The site on this glyoxalase/fosfomycin resistance/dioxygenase domain-containing protein from Bacillaceae mixes nonpolar side chains with charged and polar groups across helices, strands and loops. A binder had to cover the nonpolar surface without burying polar groups that lacked a partner.

Target sequence: MNILKVYTPVFIRNNQLEESIAFYEQLLGERSDLRFSYHEAGMEIATVSSILLVAGPEGSIAPVKEMKLALLVDSLNEWKEELVKKGATILSEPQEVPTGYNMFVRHPDGSLVEYIEWVNEKVAAINLIRDE

Starting nanobody (VHH): QVQLQESGGGLVQAGGSLRLSCAASGSNVRILLLTWYRQAPGKQREWVATMLKGVLTGYASSVEGRFTLSRDNAKNTVYLQMNSLKPEDTAVYYCNLLHKGTEYWGQGTQVTVSS

Folding the sequences together gives this model.
């Protein structure tokens, strides 16, 4: 049961997305490695190193704007059981997203945290579109 | 086909309360992102509140602390509890559901707050 990557979320408007990707690529010396639309949540998502860019209208972003971090993990079901034992509250059960599955968790300190499990086939399909 | 029906509007004195409902119907409809907007006469439609995944909520600064979203999963309905109402809250209130990339709107419900 492992945390594979820690993301810092950065919330922006849709018209800032291209500029923000370019800014973080230059700042961190890494190219964006994932970018996709999450239509059902009204969001555009991009990653640069440990930065998780979340772009959307104010109304789409507001429910998640307090999010402190996002954790890429190996198994949401195993982490869900462990988090409950540690006193966290599972706010949303594991649900399908374009990269695999996610859930939202309230840590005992009150922080809102996203937990993400990737499905390799889905992430690979997203990255094929980018490599064209 | 998704349909949305708002209800619960009416006339209330300033300081009063109302509860609006947005009921979603249709085959395979899931409420993932449901948003309340309002439009006063002569003004542009403005965002009021959003519910994501039935549990995460966000509010416009003008209503935060006075309005509360909640959900009844069995009825596929989202509620907007409006407390401490002000004349400035007078508007037609619309619910919006984003479902499989398409926006769906209700017909609206009138809220009138008298001073």
């Amino acid at each position: 049961m492992n945390i594979l990557k820690v993301y810092t979320p950065v919330f922006i408007r849709n018209n800032q997305l291209e500029e923000s990707i370019a800014f973080y690529e230059q700042l961190l010396g890494e190219r964006s490695d994932l970018r996709f639309s999450y239509h059902e949540a009204g969001m555009e998502i991009a990653t640069v190193s440990s930065i998780l860019l979340v772009a959307g209208p104010e109304g789409s972003i507001a429910p998640v704007k307090e999010m402190k971090l996002a954790l890429l993990v190996d198994s949401l079901n195993e982490w869900k059981e462990e988090l409950v034992k540690k006193g966290a509250t599972i706010l949303s059960e594991p649900q399908e997203v374009p990269t695999g599955y996610n859930m939202f968790v309230r840590h005992p300190d009150g922080s809102l945290v996203e937990y993400i499990e990737w499905v390799n086939e889905k992430v690979a399909a997203i990255n094929l579109i980018r490599d064209e | 086909q998704v349909q949305l029906q708002e209800s619960g509007g009416g006339l209330v004195q300033a300081g009063g309360s109302l509860r609006l409902s947005c009921a979603a119907s249709g085959s395979n409809v899931r409420i993932l992102l449901l948003t309340w907007y309002r439009q006063a006469p002569g003004k542009q439609r403005e965002w009021v509140a959003t519910m994501l995944k039935g549990v995460l909520t966000g509010y416009a600064s003008s209503v935060e602390g006075r309005f509360t979203l909640s959900r009844d999963n069995a009825k596929n309905t989202v509620y907007l509890q409006m407390n401490s109402l002000k004349p400035e809250d007078t508007a037609v209130y619309y619910c919006n559901l984003l479902h499989k990339g398409t926006e769906y709107w209700g017909q609206g419900t009138q809220v009138t707050v008298s001073s």

All structures and effects on binding were computed from modelled interfaces, and none was measured. Numbering runs sequentially along each chain, rather than by an antibody scheme. Residues belong to the binder unless assigned to the target.

## Trial 1: positions 30 and 50

Following Arg30Tyr in CDR1 and Thr50Ile in CDR2, the complex was predicted to be far less stable than the start. Arg30 had only grazed target Gln95, whereas Thr50 had hydrogen-bonded to the backbone of target Gly59 and rested against target Pro63. Isoleucine lacks threonine's hydroxyl, a possible cost, but the variant had no reliable pose from which to judge.

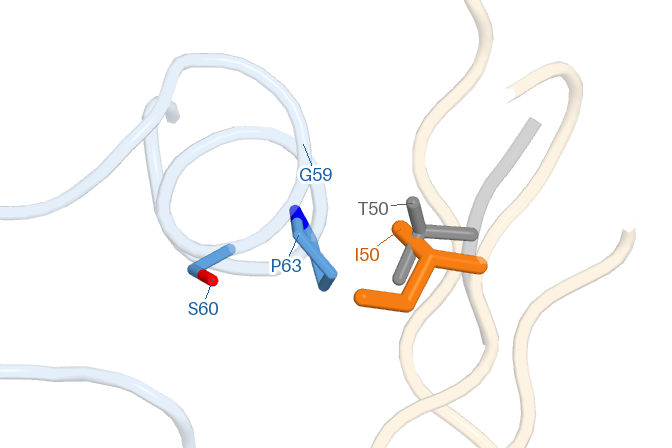
Thr50Ile near target Gly59, Ser60 and Pro63, with the old side chain gray, the new one orange and target residues blue. Only one of the repeated predictions is pictured each time, with dashes for its possible hydrogen bonds; only those that persist from model to model count as bonds in the text.

## Trial 2: positions 53 and 57

The CDR2 edits Lys53Pro and Thr57Ser left predicted affinity greatly diminished. Lys53 had lain against target Gln95 and Phe104 and hydrogen-bonded to target Asn102, while Thr57 was peripheral. The variant could not be placed with confidence. Proline restricts the backbone and may have distorted the loop.

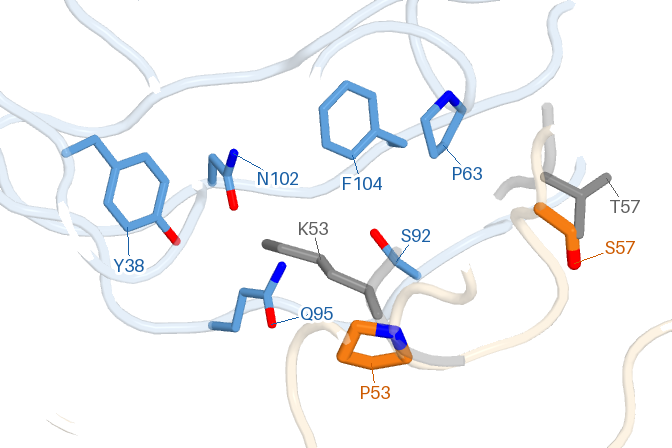
Lys53Pro and Thr57Ser near target Ser92, Gln95, Asn102 and Phe104.

## Trial 3: positions 56 and 58

Given Leu56Ser and Gly58Arg in CDR2, modelled binding dropped sharply. Leu56 had covered a nonpolar patch formed by target Pro63, Phe104 and Leu112, and Gly58 had brushed target Ala62 and Pro63. No dependable pose emerged. Serine may have left the patch uncovered, or arginine may have crowded its edge.

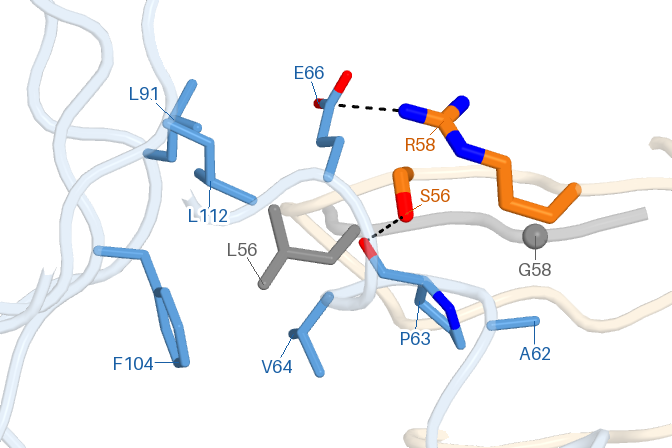
Leu56Ser and Gly58Arg near target Ala62, Pro63, Phe104 and Leu112.

## Trial 4: positions 50, 53 and 55

Following Thr50Lys, Lys53Arg and Val55Ile in CDR2, the complex was predicted to be about equally stable, and the start remained the running best. Lys50 stayed against target Gly59 and Pro63 without the hydrogen bond, which therefore appeared dispensable here. Arg53 kept lysine's contacts and added a hydrogen bond to target Ser92, while Ile55, like valine, met target Leu91.

Elsewhere, Glu64 formed a salt bridge with target Lys65, but Leu32 and Leu33 lost contact with target Glu40 and Ala41, respectively. Gains and losses may have cancelled.

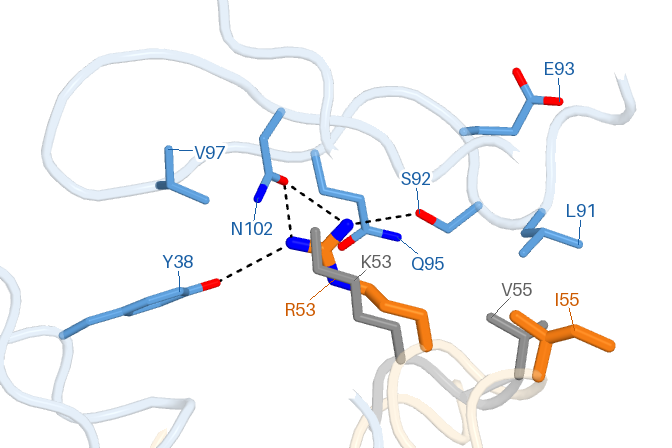
Lys53Arg and Val55Ile near target Leu91, Ser92, Gln95 and Asn102.

## Trial 5: positions 50, 52 and 56

With Thr50Ser, Leu52Asn and Leu56Tyr, computed affinity fell far below that of the running best. Ser50 preserved the hydrogen bond to target Gly59, but Asn52 left target Pro63 for target Ala41. Tyr56 hydrogen-bonded to target Glu66 and the backbone of target Pro63, yet lost contact with target Phe104.

The binder shifted, bringing Thr35 and Tyr37 to target Gly59 and Val55 to target Phe104, while Lys53 lost its bond to target Asn102. The new polar contacts apparently did not compensate for the disturbed packing.

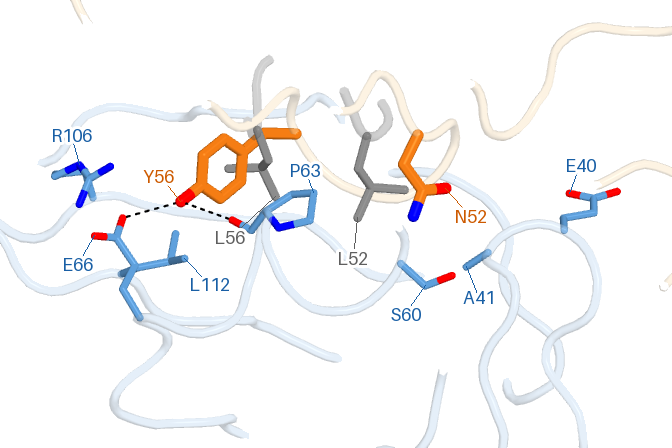
Leu56Tyr and Leu52Asn near target Ala41, Pro63, Glu66 and Leu112.

## Trial 6: positions 50, 52 and 58

Given Thr50Glu, Leu52Pro and Gly58Ala, predicted binding dropped steeply. All three original residues had bordered target Pro63, and the variant's placement was uncertain. A carboxylate near the backbone carbonyl of target Gly59 could be unfavorable, as could proline within CDR2, but their effects were not separated.

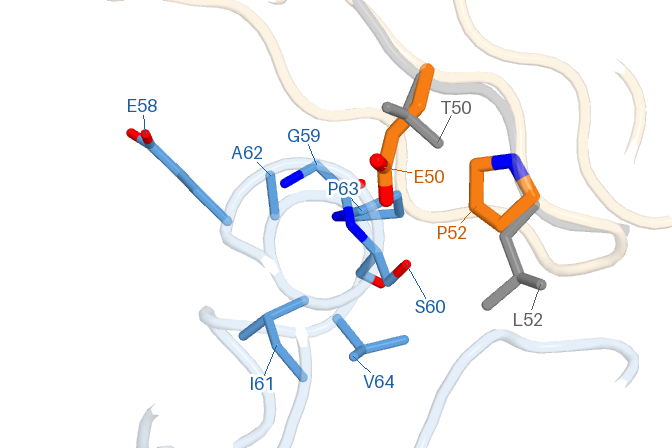
Thr50Glu and Leu52Pro, laid onto the earlier design's pose, near target Gly59, Ala62 and Pro63.

## Trial 7: positions 30 and 57

Following Arg30Asn and Thr57Ile, modelled stability was essentially unchanged, and neither edit was kept. Asn30 gave up arginine's marginal contact with target Gln95, and Ile57, like threonine, only skimmed target Pro63. Both positions seemed to contribute little in this design.

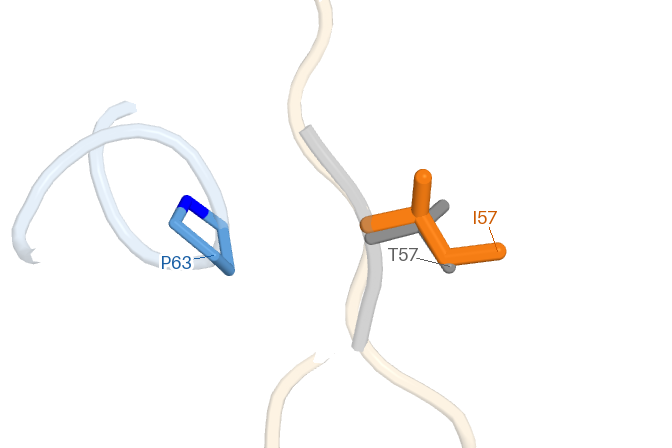
Thr57Ile beside target Pro63.

## Trial 8: positions 33 and 53

Leu33Gln in CDR1 and Lys53Val in CDR2 improved predicted affinity, and both entered the running best. Gln33 stayed against target Ala41. Val53 gave up lysine's contacts with target Gln95 and Asn102, kept target Phe104 and reached target Ser92. Leu32 also gained contact with target Tyr38, and Leu98 in CDR3 with target Glu40. A compact nonpolar side chain beside the phenylalanine ring may have seated the binder more closely, although neither edit was tried alone.

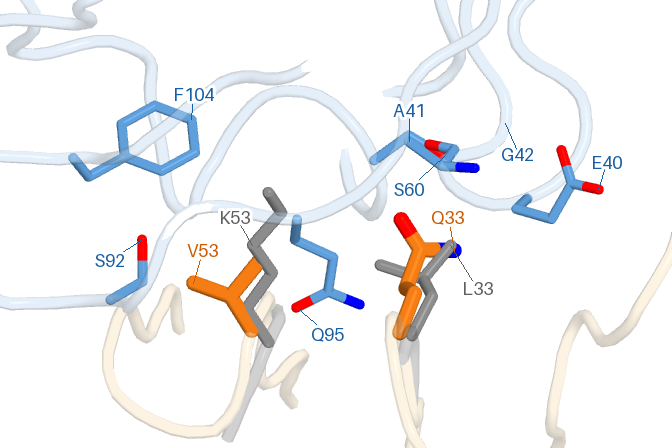
Lys53Val and Leu33Gln near target Ala41, Ser92 and Phe104.

## Trial 9: positions 56 and 98

Given Leu56Pro and Leu98Gly, computed binding dropped far below the new running best, with no credible pose. The edits removed one leucine from the nonpolar patch and another from beside target Glu40, plausibly weakening the CDR2 and CDR3 contacts together.

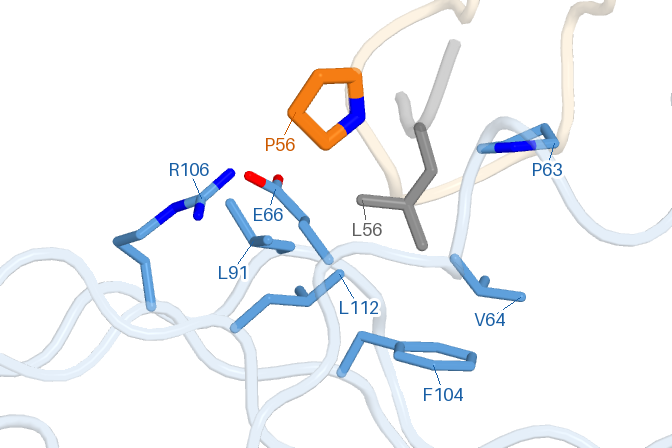
Leu56Pro near target Pro63, Phe104 and Leu112.

## Trial 10: positions 30, 32 and 100

Following Arg30Gly, Leu32Arg and Lys100Arg, the complex was predicted to be less stable. Gly30 made no lasting contact, and Arg100 in CDR3 remained as marginal to target Glu40 as lysine had been. Arg32 stayed against target Glu40 and hydrogen-bonded to the backbone of target Glu96, but left target Tyr38. Losing leucine's packing against that ring was one plausible cause, and added flexibility from glycine another.

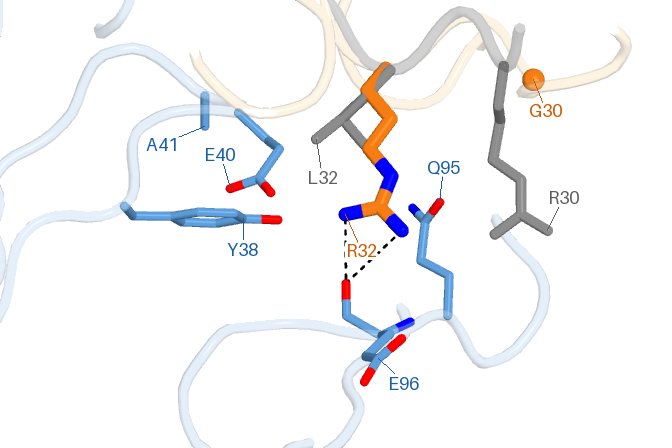
Leu32Arg and Arg30Gly near target Tyr38, Glu40, Gln95 and Glu96.

## Trial 11: positions 52 and 56

With Leu52Val and Leu56Val, predicted affinity was much diminished. Both leucines had rested on target Pro63, and the variant had no well-defined pose. Valine is also nonpolar but is shorter and branches nearer the backbone, suggesting that reach or shape mattered at one or both positions.

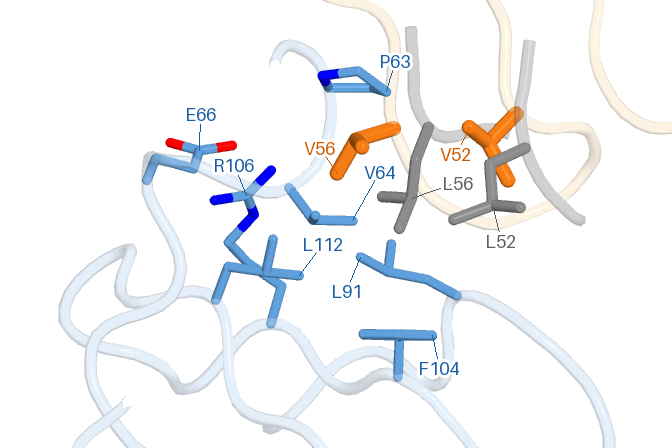
Leu56Val and Leu52Val near target Pro63, Phe104 and Leu112.

## Trial 12: positions 30 and 56

Given Arg30Leu and Leu56Ile, modelled binding dropped markedly. Leu30 stayed marginal to target Gln95, while Ile56 kept all of leucine's partners and added target Leu91. Leu52 reached target Phe104, Leu98 reached target Ala41, and Gln33 traded target Ala41 for a hydrogen bond to target Ser60. Leu32 lost target Tyr38. These contacts did not readily explain so large a decline.

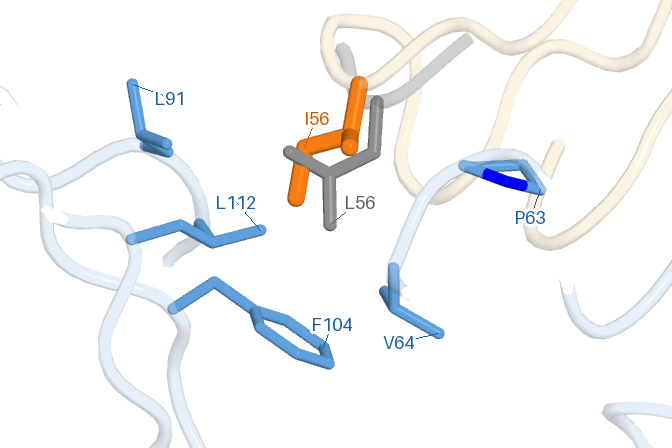
Leu56Ile near target Pro63, Leu91, Phe104 and Leu112.

## Trial 13: positions 52 and 102

Following Leu52Tyr and Thr102Glu, the complex was predicted to be more stable, and both edits were carried forward. Where leucine had touched only target Pro63, Tyr52 also spanned target Ala41, Met43, Val64 and Phe104. Gln33 gained a hydrogen bond to the backbone of target Ala41. Position 102 in CDR3 made no steady contact before or after. The ring plausibly filled a nonpolar hollow that leucine had left open, though its effect was not isolated.

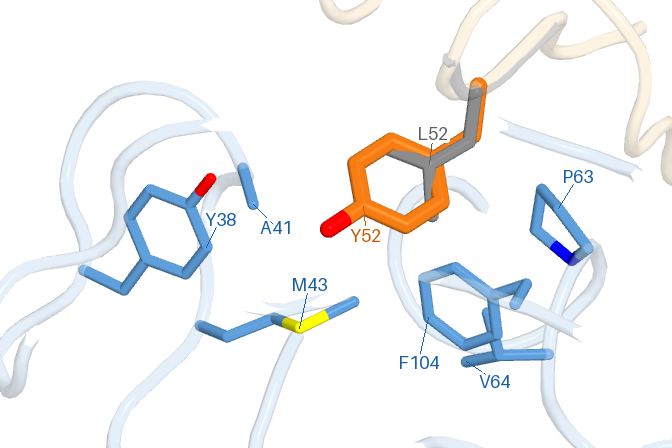
Leu52Tyr among target Ala41, Met43, Pro63, Val64 and Phe104.

## Trial 14: positions 56 and 57

Leu56Arg and Thr57Leu greatly diminished computed affinity relative to the running best, and no trustworthy pose was obtained. Position 57 had been peripheral and had tolerated isoleucine, so a charged group on the nonpolar patch previously covered by Leu56 was the likelier cause.

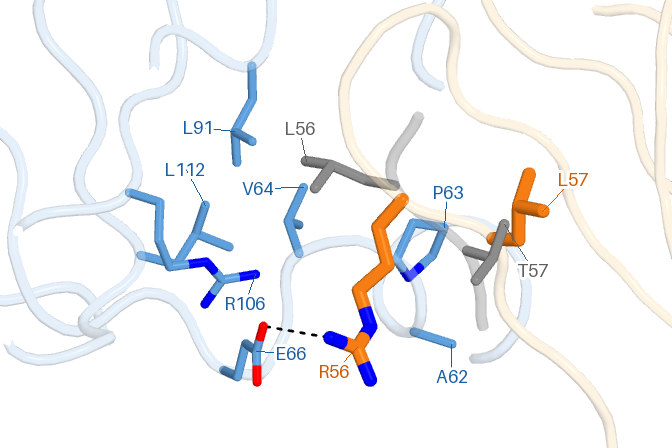
Leu56Arg and Thr57Leu near target Ala62, Pro63 and Leu112.

## Trial 15: positions 100, 101 and 102

Given Lys100Gly, Gly101Ala and Glu102Gly in CDR3, predicted binding rose, and this variant became the running best. Gly100 kept the backbone hydrogen bond to target Glu40 that Lys100 had by then formed. The backbones at 101 and 102, previously marginal or out of contact, now hydrogen-bonded to target His39. Leu98 also met target His39, and Arg30 formed a salt bridge with target Glu40. Removing a carboxylate near that glutamate, or freeing the backbone, may have let the loop approach.

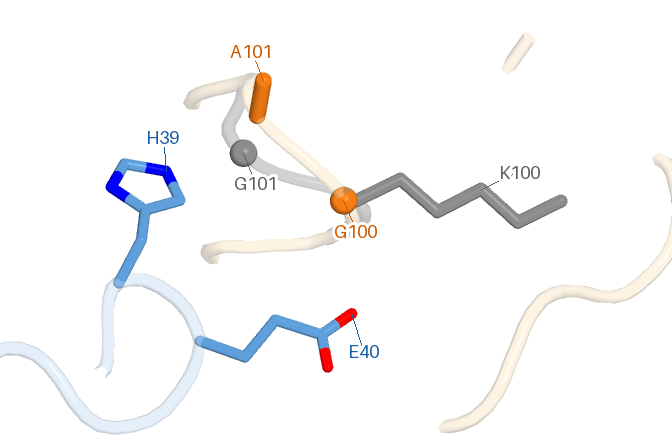
Lys100Gly and Gly101Ala near target His39 and Glu40.

## Trial 16: positions 100 and 101

Following Gly100Lys and Ala101Gly, the complex was predicted to be about equally stable, and the edits were not kept. Lys100 lay against target Glu40 in place of the backbone hydrogen bond. Gly101 lost its bond to target His39, but the backbone of His99 supplied another. Because this variant undid the previous trial's edits except Glu102Gly, that edit probably accounted for most of the earlier gain.

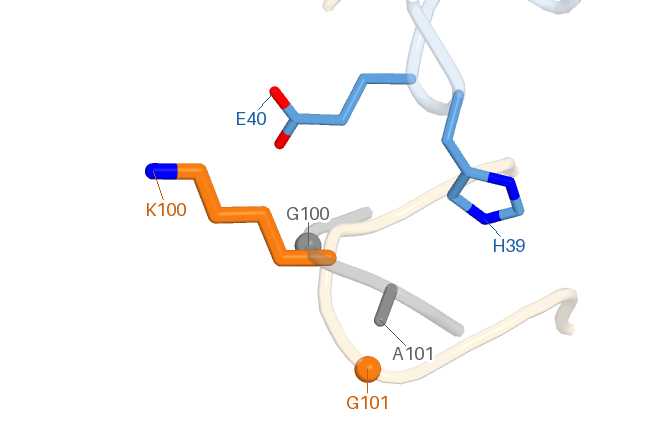
Gly100Lys and Ala101Gly near target His39 and Glu40.

## Final design

The best design overall came from trial 15 and carried Leu33Gln, Leu52Tyr, Lys53Val, Lys100Gly, Gly101Ala and Thr102Gly. Its interface was modelled with confidence, and its predicted binding was far better than that of the start.

Final sequence: QVQLQESGGGLVQAGGSLRLSCAASGSNVRILQLTWYRQAPGKQREWVATMYVGVLTGYASSVEGRFTLSRDNAKNTVYLQMNSLKPEDTAVYYCNLLHGAGEYWGQGTQVTVSS

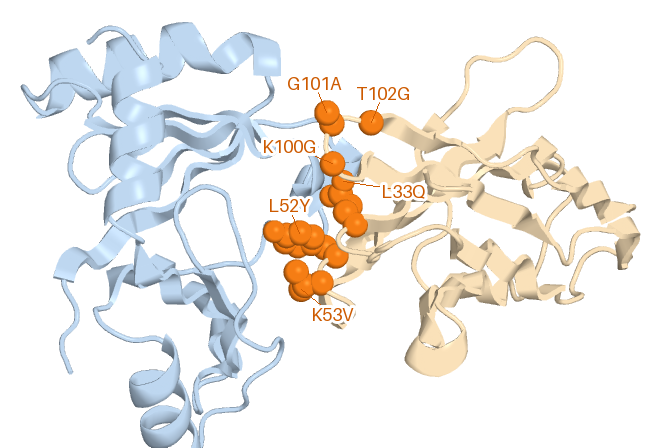
The final complex, with the target pale blue, the binder pale orange and side chains that differ from the start shown as orange spheres.

## What the target wants from a binder

The predictions favored a nonpolar CDR2 core around target Pro63 and Phe104: an aromatic ring at 52, compact valine at 53, valine at 55 against target Leu91, and leucine at 56 reaching target Leu112. Alongside it, framework Trp47 and CDR2 Thr50 covered the region around target Gly59.

Along target Tyr38 to Ala41, they favored leucines at 32 and 98 for packing, glutamine at 33 for a backbone hydrogen bond, and arginine at 30 to pair with target Glu40. Glycine at 102 appeared to help the CDR3 backbone reach target His39, while positions 57, 100 and 101 tolerated some variation.

The clearest change to avoid was replacing Leu56. Every variant that did so, even with isoleucine, was predicted to bind far worse, although each carried other edits. Proline in CDR2, smaller residues at 52 and arginine at 32 also appeared only in designs predicted to be weaker, and added hydrogen bonds did not rescue those that gave up nonpolar packing.